Mutating a nanobody against an Achromobacter helix-turn-helix protein

The starting design was a nanobody (VHH) modelled against a helical face of a helix-turn-helix domain-containing protein from Achromobacter. All structures and outcomes here were computed, and none was measured.

Target, possibly one domain of the full protein: MNAAKRYPRIEPLIKWLKVTPVAEARAQCLAQHTTWEYLRQIAYGYKLVGPRRGVAIERATGVPRRELRPHDYWLAWPDLPEPSDQEHTGEAELKRFP

Starting nanobody: EVQLQASGGGFVQPGGSLRLSCAASGSISSAIVWGWFRQAPGKEREFVSAIANGDDTESYYADSVKGRFTISRDNSKNTVYLQMNSLRAEDTATYYCAPLPPLSLGGQYNYWGQGTQVTVSS

The two are predicted to dock like this:
């Protein structure tokens, strides 16, 4: 399955890339020892951000690390709290009311 | 504490030149990328230019200032300069220098400093 070789797009990072002039974005990435090209690969799902580089991206862009890996960010960054059970409530108590 | 000293602003005629300076000390002086930003009254702060320190000296410019402004660095004085040529009324703003990113260096107070006013008017 080709989908299994791609990672989720990171919409807040894509928004940052669209509103930030390229020259500024490149300078911000360099300040964190990363590159604008790498940031784009993460944003559009061509690479999965690792723990160290996630910190760099957060510092460069202001996008929180938990939004870079919403499904497992607590495993990558143990300093961040795990999602609460309330954020995963879906069964009997969330029968939809249209 | 962080000490940022932006200076060199003033009043100048259109087409004129100014050179801004930014000297830094303390932990902030070791930043690998320094930037110039500007803010005119009633407008958002905008990126002007940035310079990296290192073997591969890279400079970045906002489109609005390319060809007119030149950023440079004097490592012996730990100072960054912005040479502004062919100034226009639209360049009127308070100019700030800061390390990149400007707000995230742990407990640092007032990275922006007071800035230096540049006024381009005939």
């Amino acid at each position: 399955m080709n989908a299994a070789k791609r990672y989720p797009r990171i919409e807040p990072l894509i928004k940052w890339l669209k509103v930030t002039p390229v020259a500024e974005a490149r300078a911000q990435c360099l300040a964190q020892h990363t590159t604008w090209e790498y940031l784009r690969q993460i944003a559009y799902g061509y690479k999965l951000v690792g723990p160290r580089r996630g910190v760099a991206i957060e510092r460069a862009t202001g996008v929180p690390r938990r939004e870079l890996r919403p499904h497992d960010y607590w495993l990558a960054w143990p300093d961040l709290p795990e999602p609460s059970d309330q954020e995963h409530t879906g069964e009997a108590e969330l029968k939809r009311f249209p | 504490e962080v000490q940022l000293q932006a200076s060199g602003g003033g009043f100048v005629q259109p087409g004129g030149s100014l050179r801004l300076s930014c000297a830094a000390s303390g932990s902030i002086s070791s930043a690998i990328v320094w930037g110039w930003f500007r803010q005119a009254p009633g407008k958002e702060r905008e990126f002007v230019s940035a310079i990296a320190n290192g073997d591969d000296t890279e400079s970045y410019y906002a489109d609005s200032v390319k060809g007119r402004f030149t950023i440079s660095r004097d490592n012996s004085k730990n100072t960054v300069y912005l040479q502004m040529n062919s100034l226009r009324a639209e360049d009127t703003a308070t100019y700030y220098c800061a390390p990149l990113p400007p707000l995230s260096l742990g407990g640092q107070y007032n990275y922006w400093g007071q800035g230096t006013q540049v006024t381009v008017s005939s």

Numbering runs sequentially along each chain, without an antibody scheme. In CDR1, I32 lay against target A31 and H33, and V33 against target L30 and A31. The framework supplied two aromatics: F47 covered target A23 and E24, and Y60 covered target A23, R26, A27 and L30. From CDR3, L100 rested on target A27 and Q28. Every mutation below was in the nanobody, and each mutant was built on and compared with the baseline, meaning the best design up to that point.

1. I32P/L100Y changed two interface residues, the isoleucine on target A31 and H33 and the leucine on target A27 and Q28. The mutant was predicted to bind more weakly and was dropped. It could not be placed reliably on the target. Proline may have distorted CDR1, or tyrosine may have been too bulky against the helix.

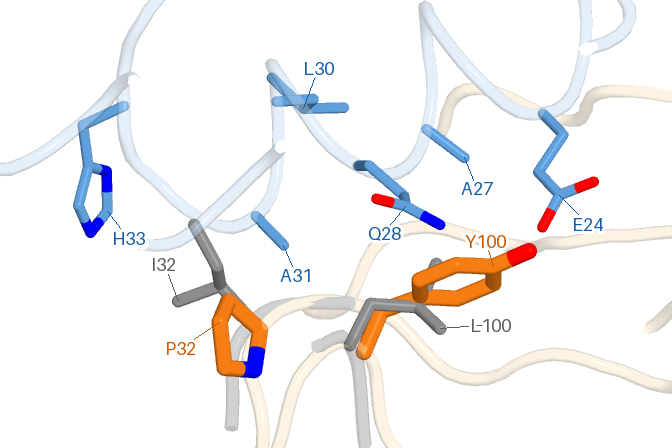
L100Y and I32P near target A27, Q28, A31 and H33, with old side chains in gray, new ones in orange and target residues in blue. Dashes in these pictures mark polar contacts in a single prediction; the description keeps to bonds found in a majority of the models.

2. A52H/P101Y replaced a CDR2 alanine that grazed target L30 and a CDR3 proline in light contact with target Q28, A31, Q32 and R59. It came out behind in the prediction, leaving the baseline unchanged. No dependable binding mode emerged, perhaps because one or both sites lacked room for an aromatic ring.

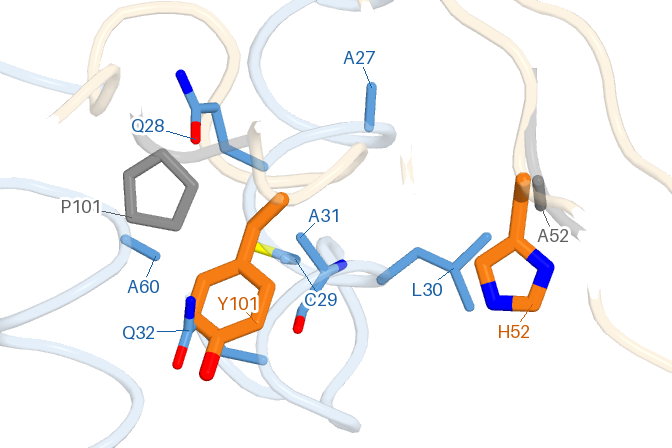
P101Y and A52H overlaid on the baseline pose, near target Q28, L30, A31 and Q32.

3. L100M/P102F altered the leucine on target A27 and Q28 and a proline that only brushed target Q28. Predicted binding was about the same, so the baseline stayed. M100 kept the leucine's partners, and F102 made no more contact than proline had. Methionine, flexible and nonpolar, seemed a workable stand-in for leucine.

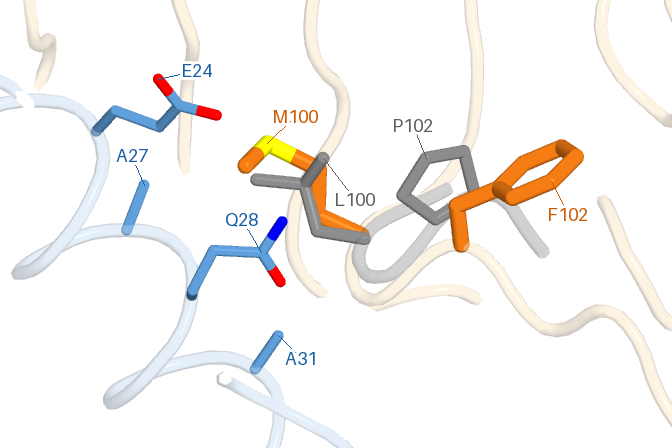
L100M and P102F beside target E24, A27, Q28 and A31.

4. I32Y/N53R replaced the isoleucine on target A31 and H33, plus a CDR2 asparagine with no lasting contact. This mutant was predicted to bind more tightly and became the baseline. Y32 kept both partners and also reached target L30, while R53 stayed unengaged. The ring's wider coverage of the helix end is the likelier explanation, although neither mutation was tested alone.

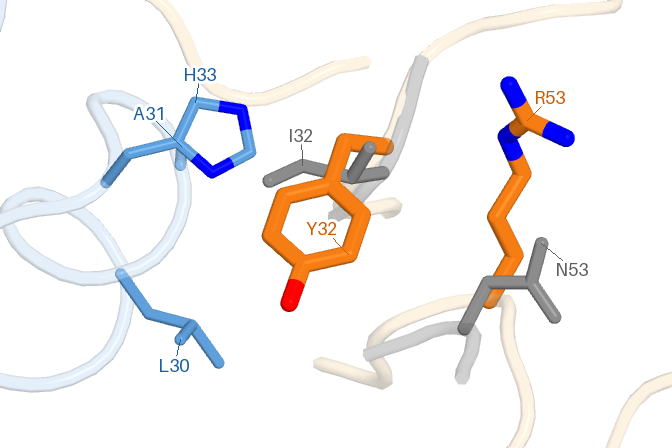
I32Y and N53R with target L30, A31 and H33.

5. V33A/A50R/L100R/S104T involved the valine on target L30 and A31, an alanine just touching target A27, the leucine on target A27 and Q28, and a serine with no regular partner. The prediction put it far behind, and it was discarded. Its placement was uncertain. Arginines near the small, nonpolar target A27 could have cost both space and solvation, and trimming V33 could have removed useful packing.

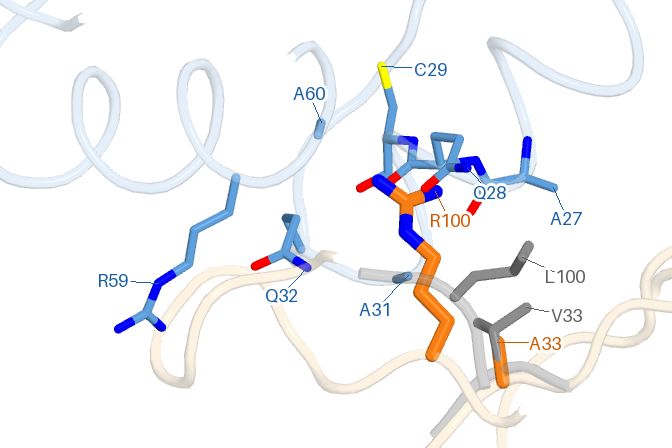
L100R and V33A superimposed on the baseline pose, with target A27, Q28, A31 and Q32.

6. P101A/L103V changed a proline that skimmed target Q28, Q32 and R59 and a leucine without consistent contacts. The pair was predicted to improve binding and was carried forward. V103 formed a backbone-to-backbone hydrogen bond with target R59 and lay against target A60 and T61. P102 also settled on target Q32, and S104 on target E58. Removing the proline may have let CDR3 reach this second helix, though the shorter side chain at 103 could also have helped.

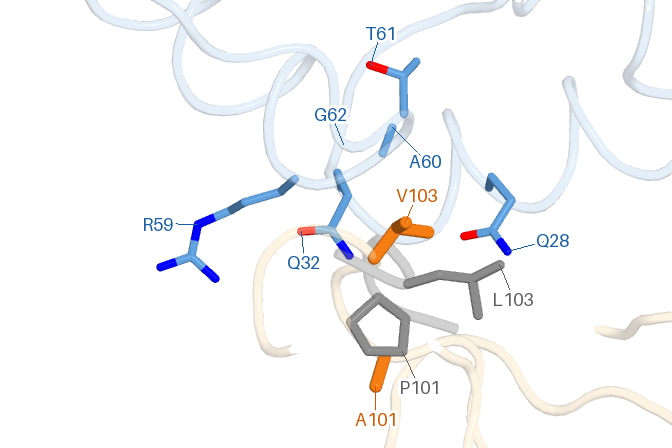
L103V and P101A among target Q28, Q32, R59, A60 and T61.

7. A52G/L100M/P102F/S104N replaced the alanine grazing target L30, the leucine on target A27 and Q28, the proline on target Q32 and R59, and the serine on target E58. It came out roughly level in the prediction and was not kept. The nanobody shifted, and R53 hydrogen-bonded to target H33 and the backbone of target L30 and A31, while N104 bonded to the backbone of target A60. Losses apparently offset these gains: F102 disengaged, Y32 left target L30 and H33, and the nanobody's own E58 left target L30.

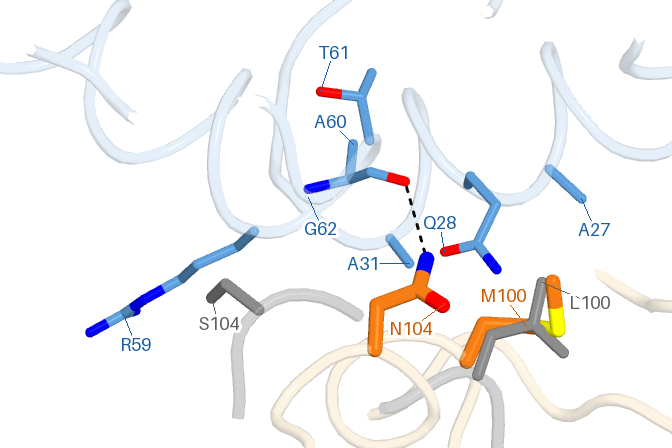
L100M and S104N near target A27, Q28, R59 and A60.

8. L100M/Q108K changed the leucine on target A27 and Q28 along with a glutamine that had no stable partner. The mutant was predicted to bind about as well as the baseline, which was retained. M100 preserved the packing and added a backbone hydrogen bond to target Q32. The A101 backbone bonded to target Q28, V103 reached target G62, and K108 remained free. Extra contacts did not translate into a predicted gain here.

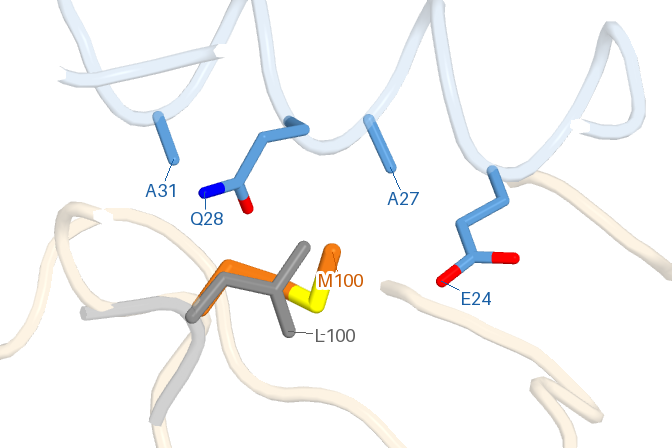
L100M next to target E24, A27, Q28 and A31.

9. W34M/L100M/P102F/S104N altered a tryptophan with no persistent target contact, the leucine on target A27 and Q28, the proline on target Q32 and R59, and the serine on target E58. Predicted binding was essentially unchanged, and the baseline stood. M100 packed as leucine had, N104 hydrogen-bonded to the backbone of target A60, and the A101 backbone bonded to target Q32. F102 lost contact, and V103 gave up its bond to target R59 and its packing on target A60 and T61. CDR3 seemed to have traded one set of contacts for a comparable one.

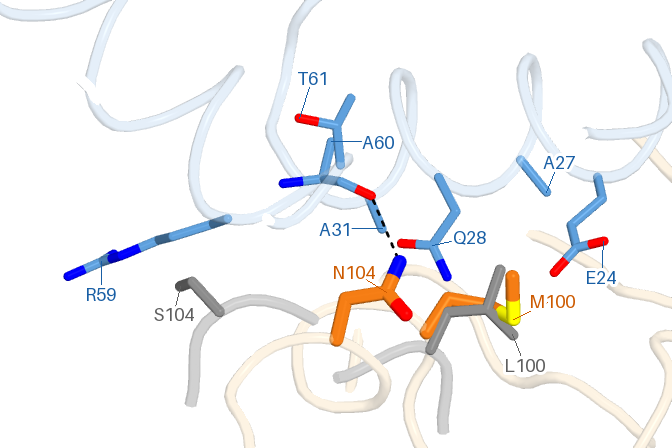
L100M and S104N alongside target A27, Q28, A60 and T61.

10. Y32H/V33I/P102A/V103I changed the CDR1 pair covering target L30, A31 and H33, the proline on target Q32 and R59, and the valine engaging target R59, A60 and T61. It was predicted to bind much worse and was set aside. H32 lost target A31, while I33 kept valine's partners. A102 came away and I103 merely brushed target Q28, although L105 found target R59. Nanobody E58 also lost target L30, and S104 lost target E58. The damage probably reflected loosening across several loops.

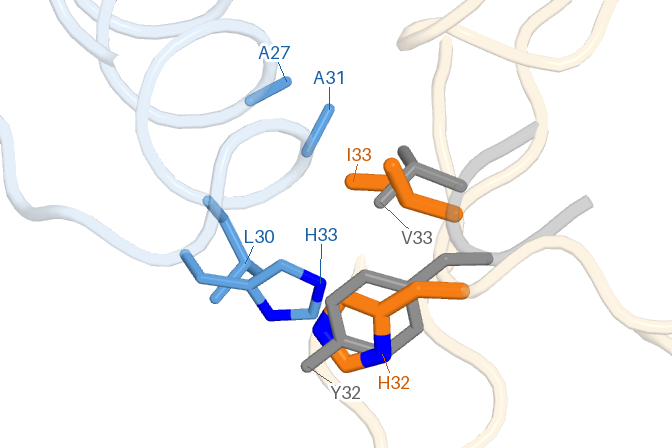
Y32H and V33I facing target A27, L30, A31 and H33.

11. Y32L/E58R/V103P/S104I replaced the tyrosine on target L30, A31 and H33, the CDR2 glutamate on target L30, the valine on target R59, A60 and T61, and the serine on target E58. This one came out well behind in the prediction and was dropped. L32 no longer reached target L30, though R58 did. P103 and I104 made no lasting contact, and P102 lost target Q32. Proline restricts the backbone and has no amide hydrogen, so it may have undone the pairing with target R59.

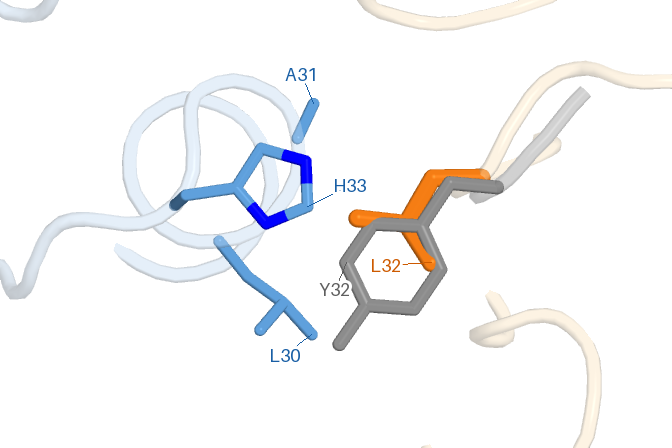
Y32L beside target L30, A31 and H33.

12. L100R/S104L exchanged the leucine on target A27 and Q28 and the serine on target E58. These mutations were predicted to impair binding severely, and neither was kept. The model gave no trustworthy arrangement of the complex. As in mutant 5, a long, charged side chain in a nonpolar packing position was a plausible cause.

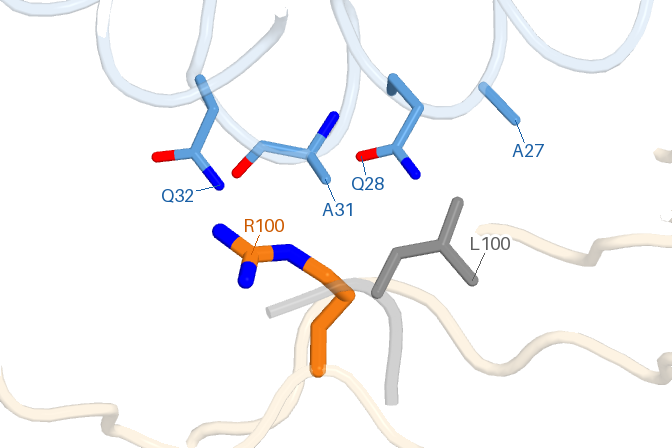
L100R laid onto the baseline pose, near target A27, Q28, A31 and Q32.

13. Y32L/V33D/L100Y/P102S altered the CDR1 pair on target L30, A31 and H33, the leucine on target A27 and Q28, and the proline on target Q32 and R59. The mutant was predicted to bind far more weakly and was discarded. With its position unresolved, no contacts could be assigned. An aspartate facing nonpolar target L30 and A31 was one suspect, and the tyrosine at 100, shared with mutant 1, was another.

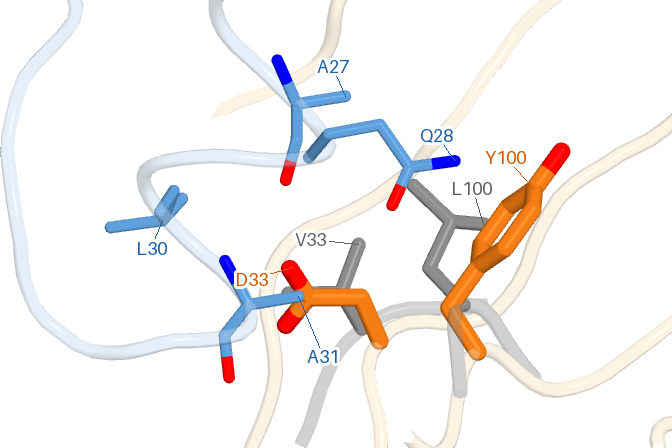
L100Y and V33D overlaid on the baseline pose, with target A27, Q28, L30 and A31.

14. L100R/S104D put charges in place of the leucine on target A27 and Q28 and the serine on target E58. It fell far behind in the prediction, so the baseline held. It had no well-defined bound position. Aspartate might have been repelled by target E58, but similar results with threonine and leucine at 104 pointed toward the shared L100R.

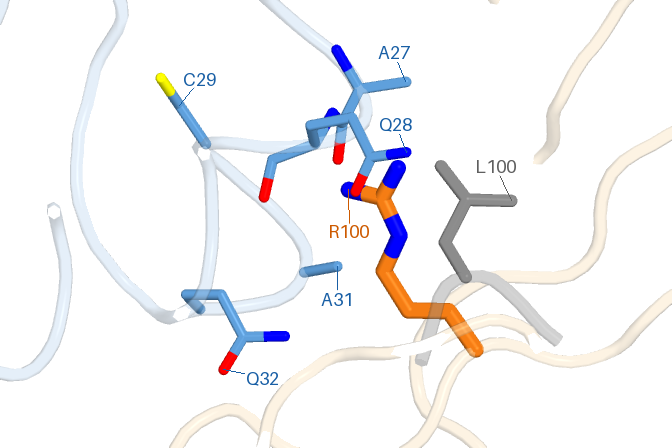
L100R superimposed on the baseline pose, among target A27, Q28, C29, A31 and Q32.

15. L100E/G106L changed the leucine on target A27 and Q28 and a CDR3 glycine with no regular partner. Predicted binding was much weaker, and the mutant was not kept. The complex could not be modelled with confidence. Negative charge seemed no more welcome at 100 than positive, although losing glycine's flexibility could also have hurt.

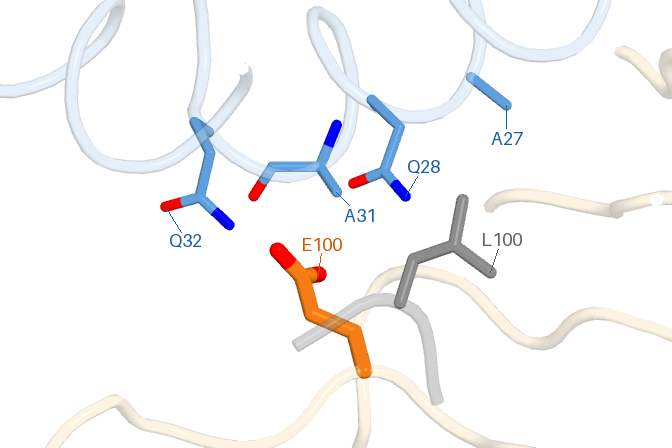
L100E placed on the baseline pose, beside target A27, Q28, A31 and Q32.

16. V33F/S104Y introduced aromatics for the valine on target L30 and A31 and the serine on target E58. It was predicted to bind far worse and went no further. No convincing placement was found. Phenylalanine may have been too large where valine sat against the helix, but the tyrosine could have contributed too.

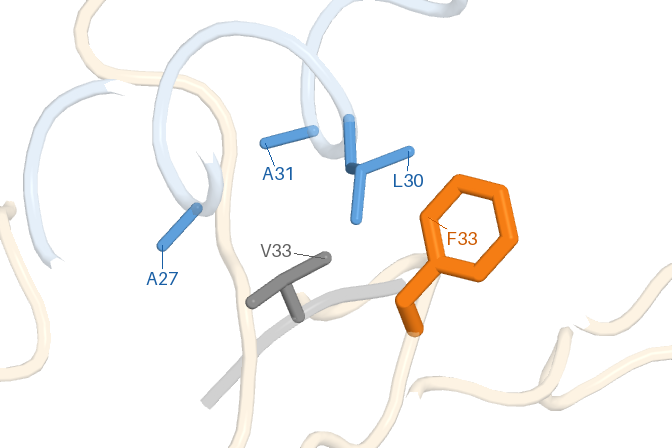
V33F with target A27, L30 and A31.

17. L100M/A101S/V103I/S104N replaced the leucine on target A27 and Q28, the alanine lightly touching target Q28 and Q32, the valine on target R59, A60 and T61, and the serine on target E58. It came out ahead in the prediction and became the baseline. M100 kept its packing and made a backbone hydrogen bond to target Q32, while the S101 backbone bonded to target Q28. I103 retained valine's contacts and added target Q28, and N104 lay against target E58 and R59. The combination seemed to fit CDR3 more closely to both helices. No single mutation could be credited, since all but A101S had also appeared in mutants that did not gain.

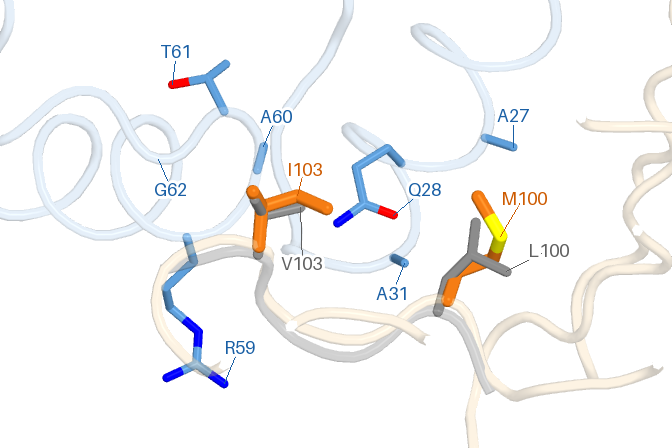
V103I and L100M among target A27, Q28, R59, A60 and T61.

18. S101P/P102F/N104G/G107R changed the serine bonded to target Q28, the proline on target Q32 and R59, the asparagine on target E58 and R59, and a glycine without stable contacts. The set was predicted to impair binding greatly and was dropped. P101 rested on target A31 without the hydrogen bond, G104 kept only faint contact, and neither F102 nor R107 engaged. M100 lost its bond to target Q32, and I103 lost its bond to target R59 and its packing on target A60. Restoring proline at 101 may have reversed the loop adjustment of mutant 6.

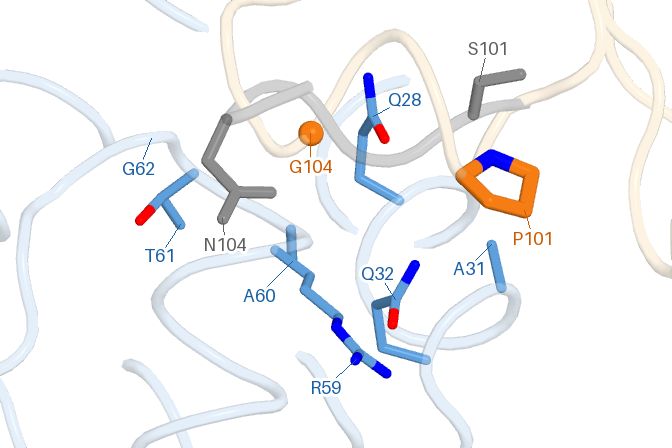
S101P and N104G near target Q28, A31, Q32 and R59.

The best design overall was mutant 17, carrying I32Y/N53R/L100M/P101S/L103I/S104N relative to the start. It was predicted to bind far more tightly than the starting nanobody, with moderate confidence in the modelled interface.

Final nanobody: EVQLQASGGGFVQPGGSLRLSCAASGSISSAYVWGWFRQAPGKEREFVSAIARGDDTESYYADSVKGRFTISRDNSKNTVYLQMNSLRAEDTATYYCAPMSPINLGGQYNYWGQGTQVTVSS

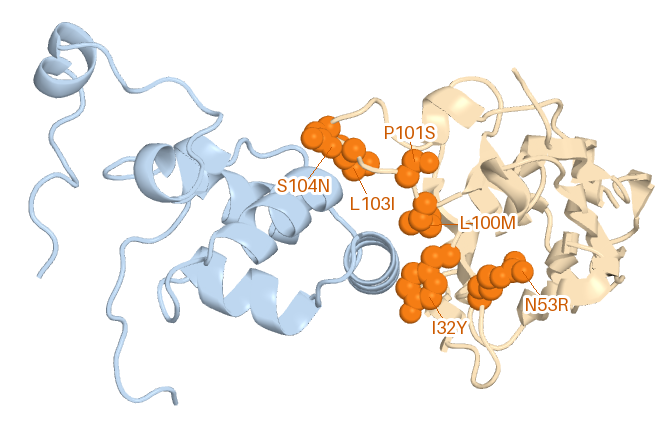
The whole final complex, with the target in pale blue, the nanobody in pale orange and side chains that differ from the start as orange spheres.

For this target, the predictions favored nonpolar cover over the helix face at A23, A27, L30 and A31. Nanobody F47 and Y60 supplied part of it and were never varied, and nanobody E58 also leaned on target L30. In CDR1, the preferred pair was a tyrosine at 32, spanning target L30 and H33, and a compact valine at 33. Position 100 suited leucine or methionine against target A27 and Q28.

They also favored a CDR3 that bridged to target residues 58 to 61. That went with a small alanine or serine at 101, a branched valine or isoleucine at 103, and a small, neutral, polar serine or asparagine at 104. Most of the final hydrogen bonds came from the loop's backbone, to target Q28, Q32 and R59, with Q108 also bonding to target Q28, so loop shape probably mattered alongside side-chain chemistry. P102 packed against target Q32 and R59, though some combinations tolerated its replacement.

The predictions argued against charged or aromatic residues at 100, a change of size or charge at 33, and proline at 101 or 103. Each of these cautions is an inference from mutants that carried more than one change.